The target is an HMA domain-containing protein from Bacillaceae, and the binder is a helical miniprotein of 91 residues.

Target sequence: MESGVIVVKGMNNQQDADKVLDALLGVWGIGRAEINLKKSEALITYDERMASSHDFEQAVLDSGFGIDFNDSISKDPLNLSKEVNQNEGM

Starting binder sequence: SMERLLEDVREALEMSEEEFEEFREYFEKVVKKYEEKAKGKGPKEGERELRILYKRFKNGIKYRKEELKDPKVREEMRKSMLNYLKEAANN

This is the structural model for those sequences.
């Protein structure tokens, strides 16, 4: 099980949060998903054998919301470290 | 639709006729279970379960197109999807 945080753009109310939650729960490999509206964040756990953080990001985009990749870098260094990564923040 | 999704999954995972018949059988059982819930005691929960079921299977093949070119990955996904349906049908 891995975890990640996705900073979602355009999620302004509970209806939006429900849409994002449904999108994340609809990804094969998802474990748990939680929405923090105040921070515009989605917290997920997932089976990294079945999914990667990219899958969940794509699901959010497909549901009609944006992602703030600048802030999202701080949530999941695994995507950066799989290639050649200095493991530093921004 | 259910028929379109089942065909897409069969094609993407290259299921045999025997595998597809079993997959379809359990998929239909889970759909019927959630439809009964949607008509009865938990209409919002049943509708959400149906929506998530269709999304999960559709996204399972959509987001894995590159990995599904490997026959070993296709075999693992066929087993995983069938096992999920069997557990969902049985609770």
């Amino acid at each position: 099980m891995e975890s990640g945080v996705i900073v979602v753009k355009g999620m302004n109310n509970q209806q939006d949060a429900d849409k994002v939650l449904d999108a994340l729960l609809g990804v094969w490999g998802i474990g748990r998903a939680e929405i923090n509206l105040k921070k515009s964040e989605a917290l997920i756990t997932y089976d990294e054998r079945m999914a990667s953080s990219h899958d969940f990001e794509q699901a959010v985009l497909d549901s009609g919301f944006g992602i703030d990749f600048n802030d999202s870098i701080s949530k999941d260094p695994l995507n950066l470290s799989k290639e050649v990564n200095q493991n530093e923040g921004m | 639709s259910m028929e379109r999704l089942l065909e897409d999954v069969r094609e993407a995972l290259e299921m045999s006729e025997e595998e597809f018949e079993e997959f379809r059988e359990y998929f239909e059982k889970v759909v019927k279970k959630y439809e009964e819930k949607a008509k009865g005691k938990g209409p919002k929960e049943g509708e959400r379960e149906l929506r998530i079921l269709y999304k999960r299977f559709k996204n399972g093949i959509k987001y894995r197109k590159e990995e599904l070119k490997d026959p070993k990955v296709r075999e693992e996904m066929r087993k995983s999807m069938l096992n999920y349906l069997k557990e969902a049908a049985n609770n």

The site on the target takes in two helical stretches, one bearing L21, D22, L25 and G26, the other D55, Q58, A59 and D62. Loops contribute V27, W28, I30, M50, A51 and S52. All structures and outcomes here were computed, so they are plausible predictions that no experiment has checked.

Each round mutated the parent, meaning the best design up to that point. Mutations and helix numbers always refer to the binder. The first parent was the starting design, which could not be placed reliably on the target.

## Round 1: three neighbours in helix 3

K55->R/R56->V/F57->V left predicted affinity essentially unchanged. The mutations kept a positive charge at 55 and put small, branched side chains at 56 and 57. Neither design had a well-defined binding mode, so there were no contacts to compare, and the parent stayed.

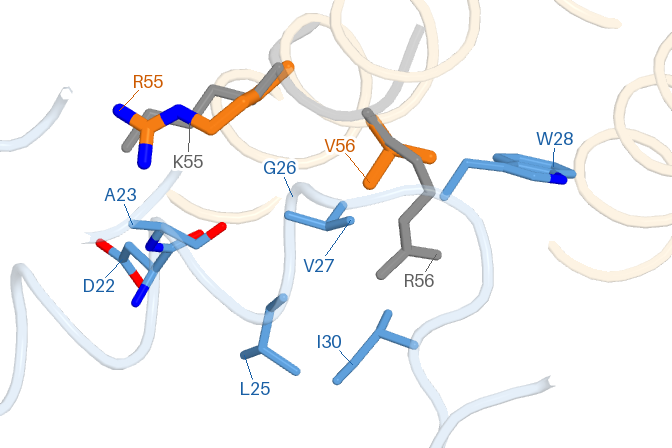
R56->V and K55->R near target D22, L25, G26 and W28, with old side chains in gray, new ones in orange and target residues in blue. Dashes in these pictures mark polar contacts in a single prediction; a bond that most other predictions lack is treated as absent in the text.

## Round 2: basic residues of helix 3

R51->K/R56->Y/K62->H ranked worse and was dropped. It reduced the positive charge of helix 3, which might matter near an acidic site, but with the docking still uncertain, no particular contact explained the loss.

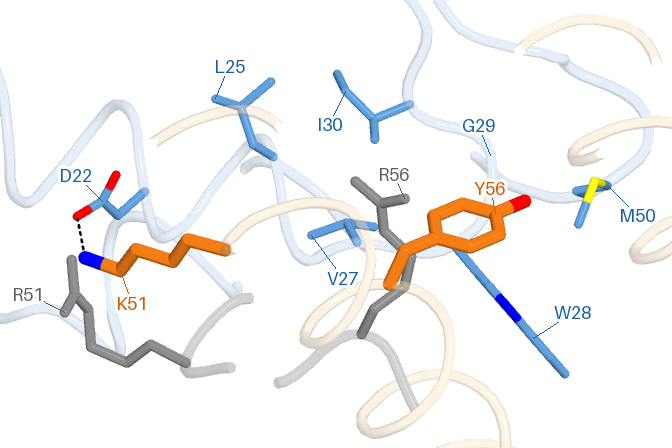
R56->Y and R51->K, shown with target D22, L25, W28 and M50.

## Round 3: a serine in helix 4

S80->L produced a large predicted gain and became the parent. The binder now adopted a defined position, with L80 against target W28 and M50. Leucine probably offered the indole and thioether a better nonpolar partner than the small, polar serine had.

In this arrangement helix 3 ran across the site, from binder R48 and R51 at target D22 to binder K62 and Y63 at target D62.

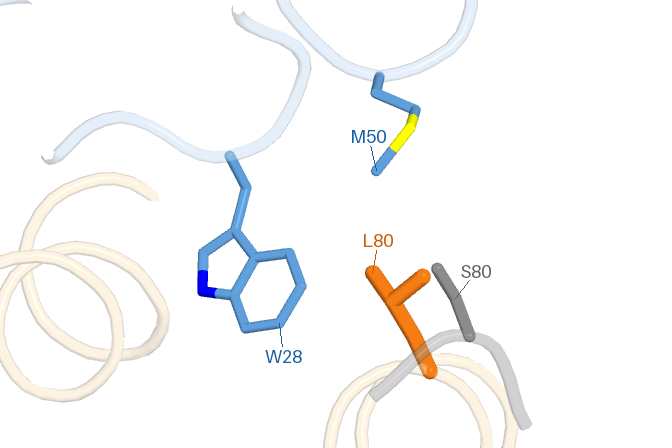
S80->L beside target W28 and M50.

## Round 4: polar side chains in helix 3

With R56->T/N59->V/R64->L, predicted affinity was far lower. In the parent, binder R56, N59 and R64 hydrogen-bonded to the target backbone at L25, G26 and M50, respectively, and R56 also lay against target G26 and W28. Valine and leucine side chains cannot make such bonds, and threonine lacks arginine's reach. That may be why the variant no longer docked convincingly, though no single mutation could be blamed.

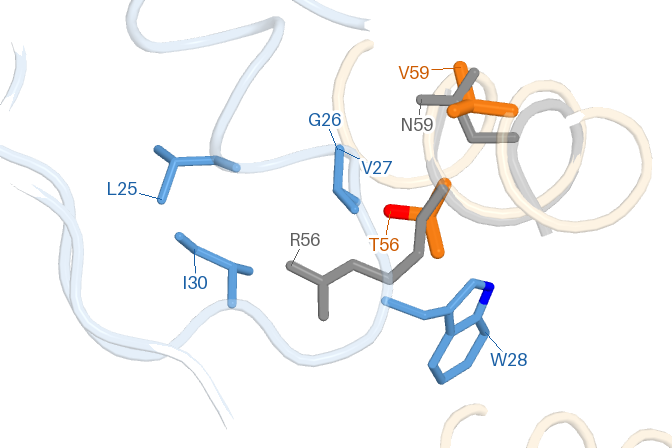
R56->T and N59->V near target L25, G26 and W28, with the variant laid onto the parent's pose.

## Round 5: positions 48, 52 and 63

R48->M/I52->Q/Y63->S ranked far worse. Binder R48 had formed a salt bridge with target D22 and touched L21, while binder I52 covered target L25. Binder Y63 had rested on target Q58 and A59 and hydrogen-bonded to D62. With a charge, a hydrophobic side chain and an aromatic ring removed together, the binder's placement became uncertain.

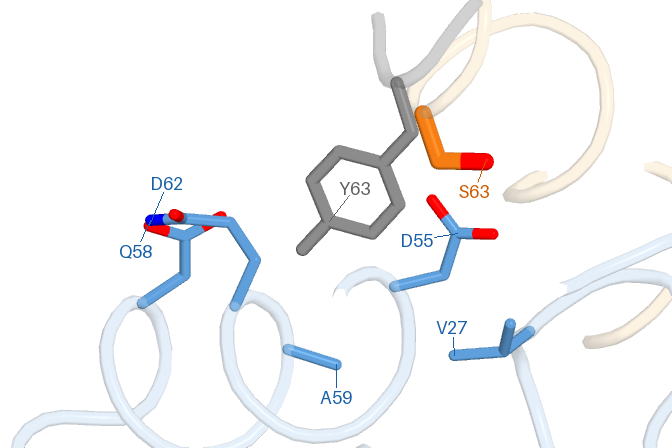
Y63->S among target V27, D55, Q58, A59 and D62.

## Round 6: lysine 55

K55->N was expected to reduce affinity sharply. The binder's lysine had lain against target D22, whereas the shorter asparagine only grazed target G26. Losing both reach and positive charge beside an aspartate was a plausible cause, at least in this parent.

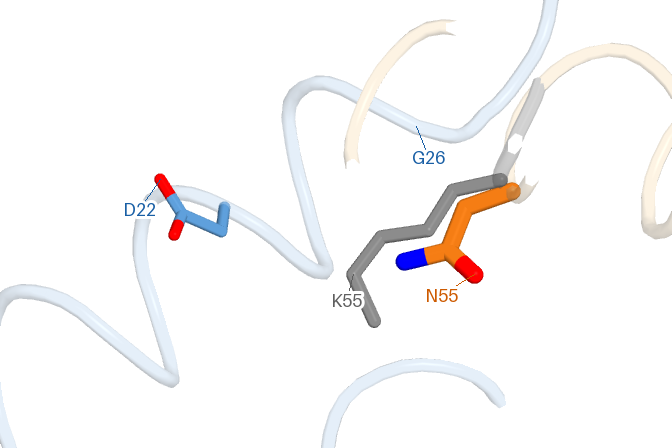
K55->N with target D22 and G26.

## Round 7: positions 51, 57 and 59

Predicted affinity decreased steeply with R51->H/F57->L/N59->Q. In the parent, binder R51 made a salt bridge to target D22, binder F57 met target W28, and binder N59 bonded to the backbone of target G26. The variant had no dependable binding mode. These mutations look mild, but histidine is mostly neutral, leucine has no aromatic face and glutamine holds its amide farther out, and any of these could have mattered.

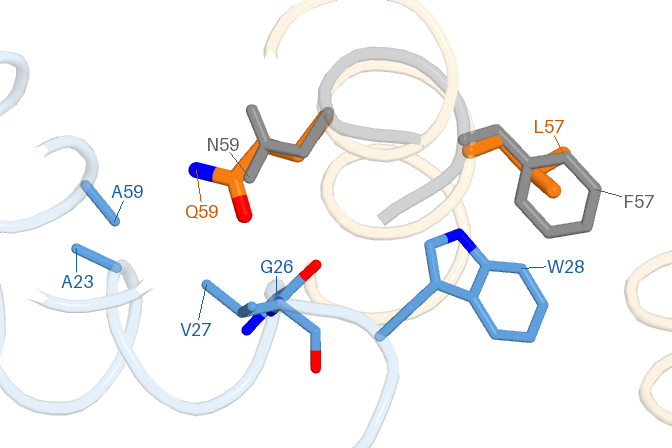
N59->Q and F57->L near target G26, V27 and W28.

## Round 8: arginines along helix 3

R48->N/R51->H/R64->F brought a large predicted loss. It removed the arginines paired with target D22, along with the one bonded to the backbone of target M50, and the binder could no longer be positioned reliably. As in rounds 5 and 7, the result was consistent with target D22 favoring positively charged partners.

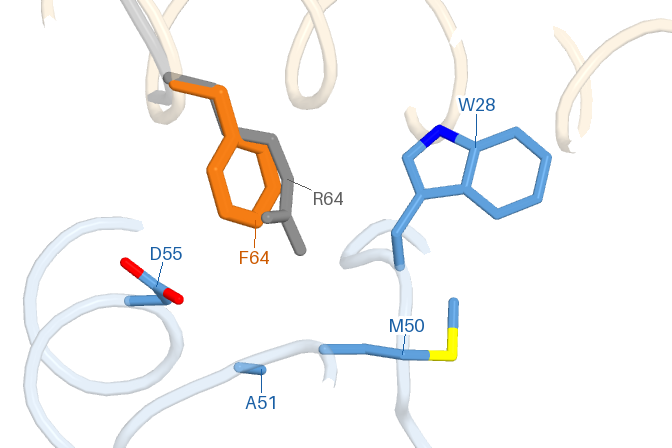
R64->F near target W28, M50, A51 and D55, with the variant superposed on the parent's pose.

## Round 9: two lysines and a glycine

K55->Y/G60->L/K62->N ranked far below the parent. Binder Y55 kept the contact with target D22 and added A23, and binder L60, like the glycine, only brushed target W28. Binder N62, however, gave up the lysine's salt bridge to target D62, and binder F57 came away from target W28. These losses apparently outweighed new packing of binder R48 against target D22 and a hydrogen bond from binder Y63 to the backbone of target Q58.

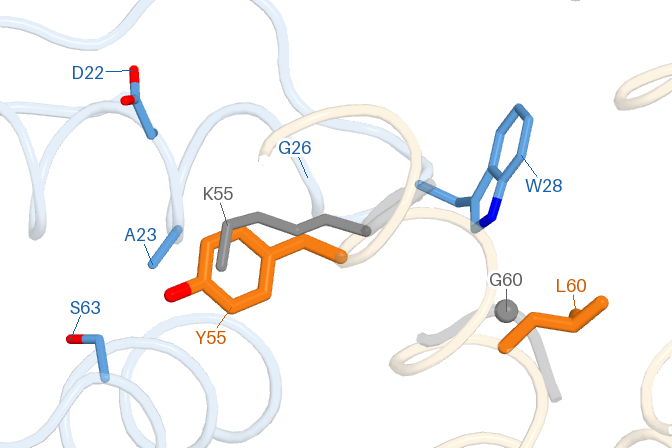
K55->Y and G60->L with target D22, A23, G26 and W28.

## Round 10: positions 48, 80 and 84

For R48->N/L80->F/Y84->H, predicted affinity was much lower, leaving the round 3 design as parent. Binder R48 had paired with target D22, L80 had touched target W28 and M50, and binder Y84 had also met that tryptophan. No reliable docking remained, so the lost charge could not be separated from the altered shapes around target W28.

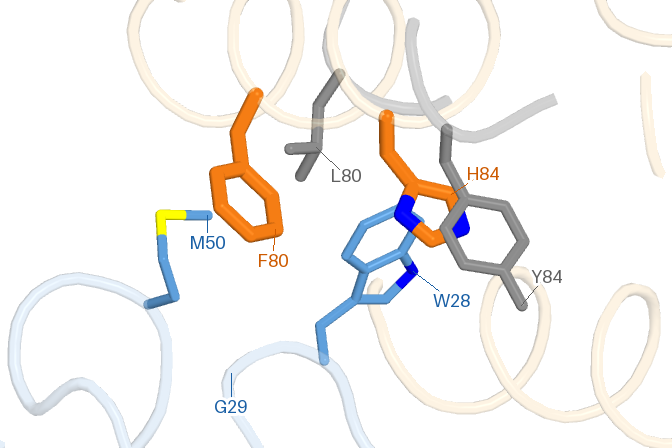
L80->F and Y84->H beside target W28, G29 and M50.

## Round 11: positions 55, 56 and 77

K55->N/R56->L/M77->F increased predicted affinity, and all three mutations were carried forward. Binder F77 reached target W28, where methionine had made no lasting contact. Binder L56 lost the arginine's hydrogen bond to target L25 but lay along G26, V27 and W28, keeping the backbone hydrogen bond to that tryptophan. Position 55 shifted from target D22 to G26, while binder R48 gained packing against target D22.

K55->N alone had been a large predicted loss, so its companions either outweighed that cost or changed what suited position 55. Added nonpolar contact around target W28 was a reasonable explanation.

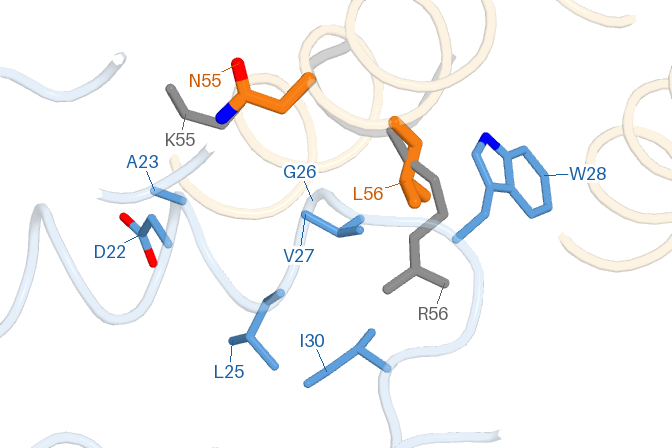
R56->L and K55->N near target D22, L25, G26, V27 and W28.

## Round 12: positions 55, 56 and 80

N55->K/L56->R/L80->F ranked far worse than the new parent. Binder R56 recovered its bond to the backbone of target L25 and added a main-chain bond with G26, while binder K55 stayed at target G26. Binder F80 touched target M50 but lost W28. Although binder F77 gained target M50, R48 lost its packing against target D22, and Y63 lost its packing against target D55 and its bond to the A59 backbone. The bulkier ring at 80 may have shifted the binder, but it was not tested alone.

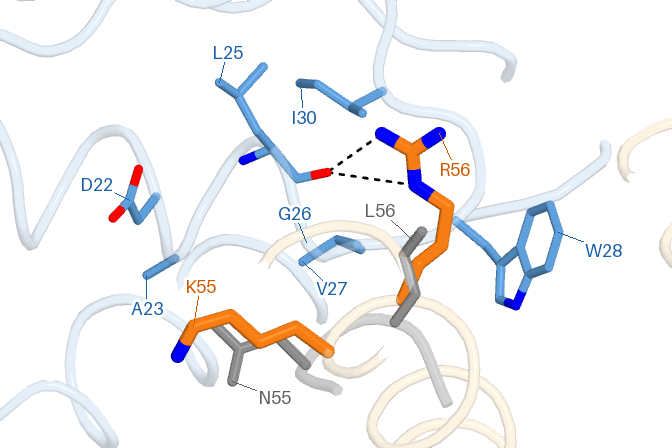
L56->R and N55->K, shown with target D22, L25, G26 and W28.

## Round 13: helices 1, 3 and 4

Predicted affinity was higher with V9->I/L56->Q/L80->A, which became the parent. Binder Q56 traded the leucine's contacts with target V27 and W28 for a hydrogen bond to the L25 backbone and a main-chain bond with G26. Binder A80 retained only target M50, which binder F77 now also reached. Binder R64 gained packing against target A51 but lost its bond to the M50 backbone, and binder Y63 lost its bond to target A59. I9, in helix 1, made no persistent target contact.

With F77 present, a small residue at 80 may have been enough. The new bonds at 56 were unlikely to be the whole explanation, since arginine had made them in round 12.

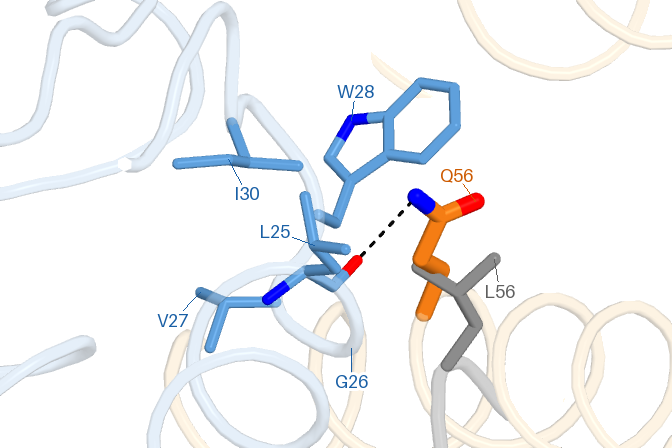
L56->Q beside target L25, G26, V27 and W28.

## Round 14: positions 56, 77 and 80

Q56->K/F77->A/A80->D was expected to reduce affinity greatly. Binder K56 lost the bond to target L25, though it engaged G26, V27 and W28. In helix 4, A77 no longer reached target W28 or M50, and D80 left target M50 for a glancing contact with W28. Binder N55, Y63 and R64 also lost packing against target G26, V27 and A51, respectively. Removing the ring and putting a carboxylate by a nonpolar patch were both plausible causes.

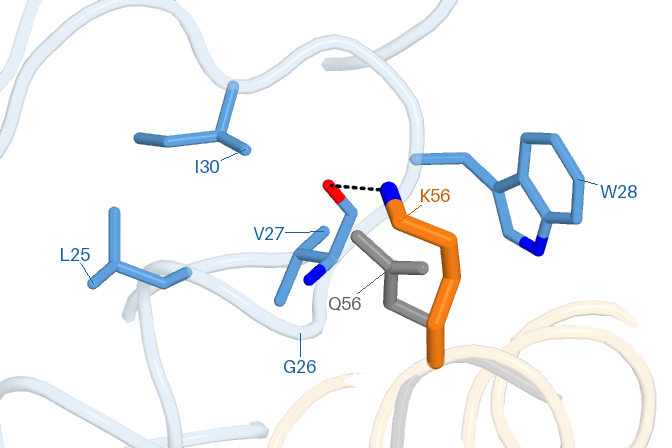
Q56->K near target L25, G26, V27 and W28, with the parent laid onto the variant's pose.

## Round 15: a glutamate in helix 2

E25->K ranked about level with the parent and was not kept. Neither side chain engaged the target consistently, which probably explained why even a charge reversal made little difference.

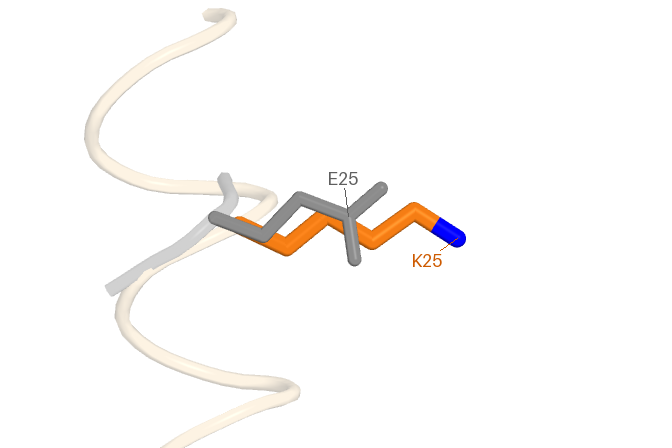
E25->K, with no target residue near enough to be drawn.

## Round 16: a leucine in helix 3

L53->F gave a predicted gain and was carried forward. Neither residue made a stable target contact, so direct interactions did not explain the result. Its neighbour I52 did gain packing against target D22, suggesting that the larger ring might have adjusted how helix 3 sat within the binder.

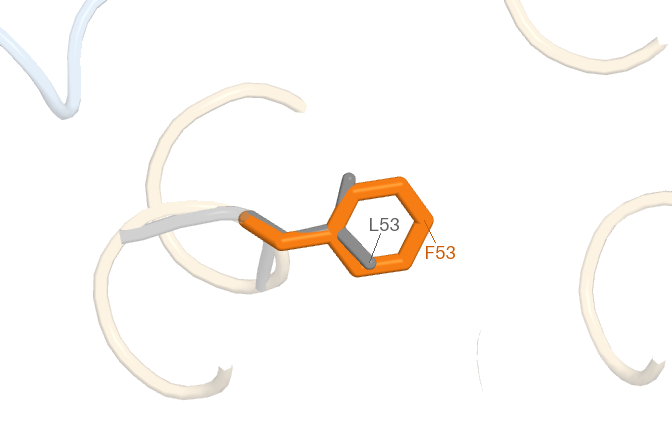
L53->F, with no target residue close enough to show.

## Round 17: asparagine 55

N55->Q lowered predicted affinity, and the parent was retained. Both amides lay against target G26, so the contacts offered no clear reason. Glutamine's extra methylene may simply have fitted less well in this parent.

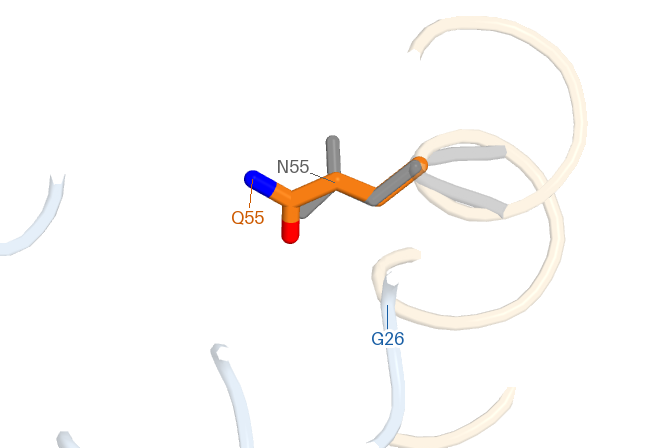
N55->Q next to target G26.

## Round 18: three glutamines

N55->Q/F77->Q/A80->Q ranked far worse and was discarded. Binder Q55 still met target G26, and binder Q80 still met target M50, but Q77 kept only a faint contact with target W28 and none with M50. Binder R64 also lost its hydrogen bond to target S52 and its salt bridge to target D55. The predicted loss exceeded that of N55->Q alone, suggesting a further cost from the polar pair in helix 4.

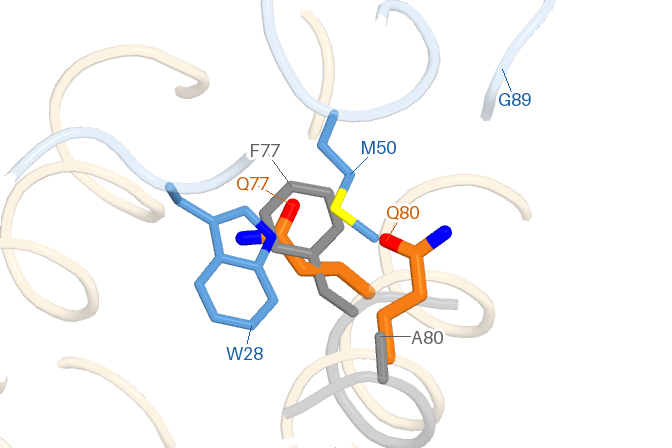
A80->Q and F77->Q with target W28 and M50.

## The final design and what the target favors

The best design was that of round 16, which ranked far better than the start and had a confidently predicted interface. It carried V9->I/L53->F/K55->N/R56->Q/M77->F/S80->A.

Final binder sequence: SMERLLEDIREALEMSEEEFEEFREYFEKVVKKYEEKAKGKGPKEGERELRIFYNQFKNGIKYRKEELKDPKVREEFRKAMLNYLKEAANN

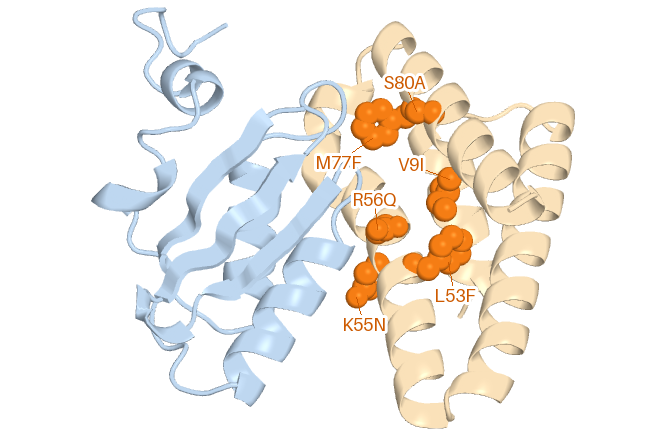
The whole final complex, with the target in pale blue, the binder in pale orange and side chains that differ from the start as orange spheres.

The predictions favor a nonpolar surround for target W28 and M50. Binder F57, F77, M81 and Y84 met the tryptophan, while F77 and A80 met the methionine. Position 80 did best with an aliphatic residue, leucine at first and alanine once F77 was present.

Along helix 3, they favor arginines at 48 and 51 for target D22, and a hydrophobic residue at 52 over target L25. Amides suited the target backbone around L25 and G26, with binder Q56 and N59 hydrogen-bonding and N55 packing. The preference at 55 depended on context, since asparagine ranked above glutamine late in the run but far below lysine earlier. Farther along, binder K62 and Y63 supplied a charge and a hydrogen-bonding ring for target D62, and binder R64 engaged target A51, S52 and D55. Phenylalanine was favored at binder position 53 despite having no direct contact.

The predictions argue against removing the basic residues that face the target's aspartates, taking the ring from 63 or 77, or placing a polar, charged or bulky aromatic side chain at 80. Most of these mutations came in groups, so the overall pattern is better supported than the role of any one residue.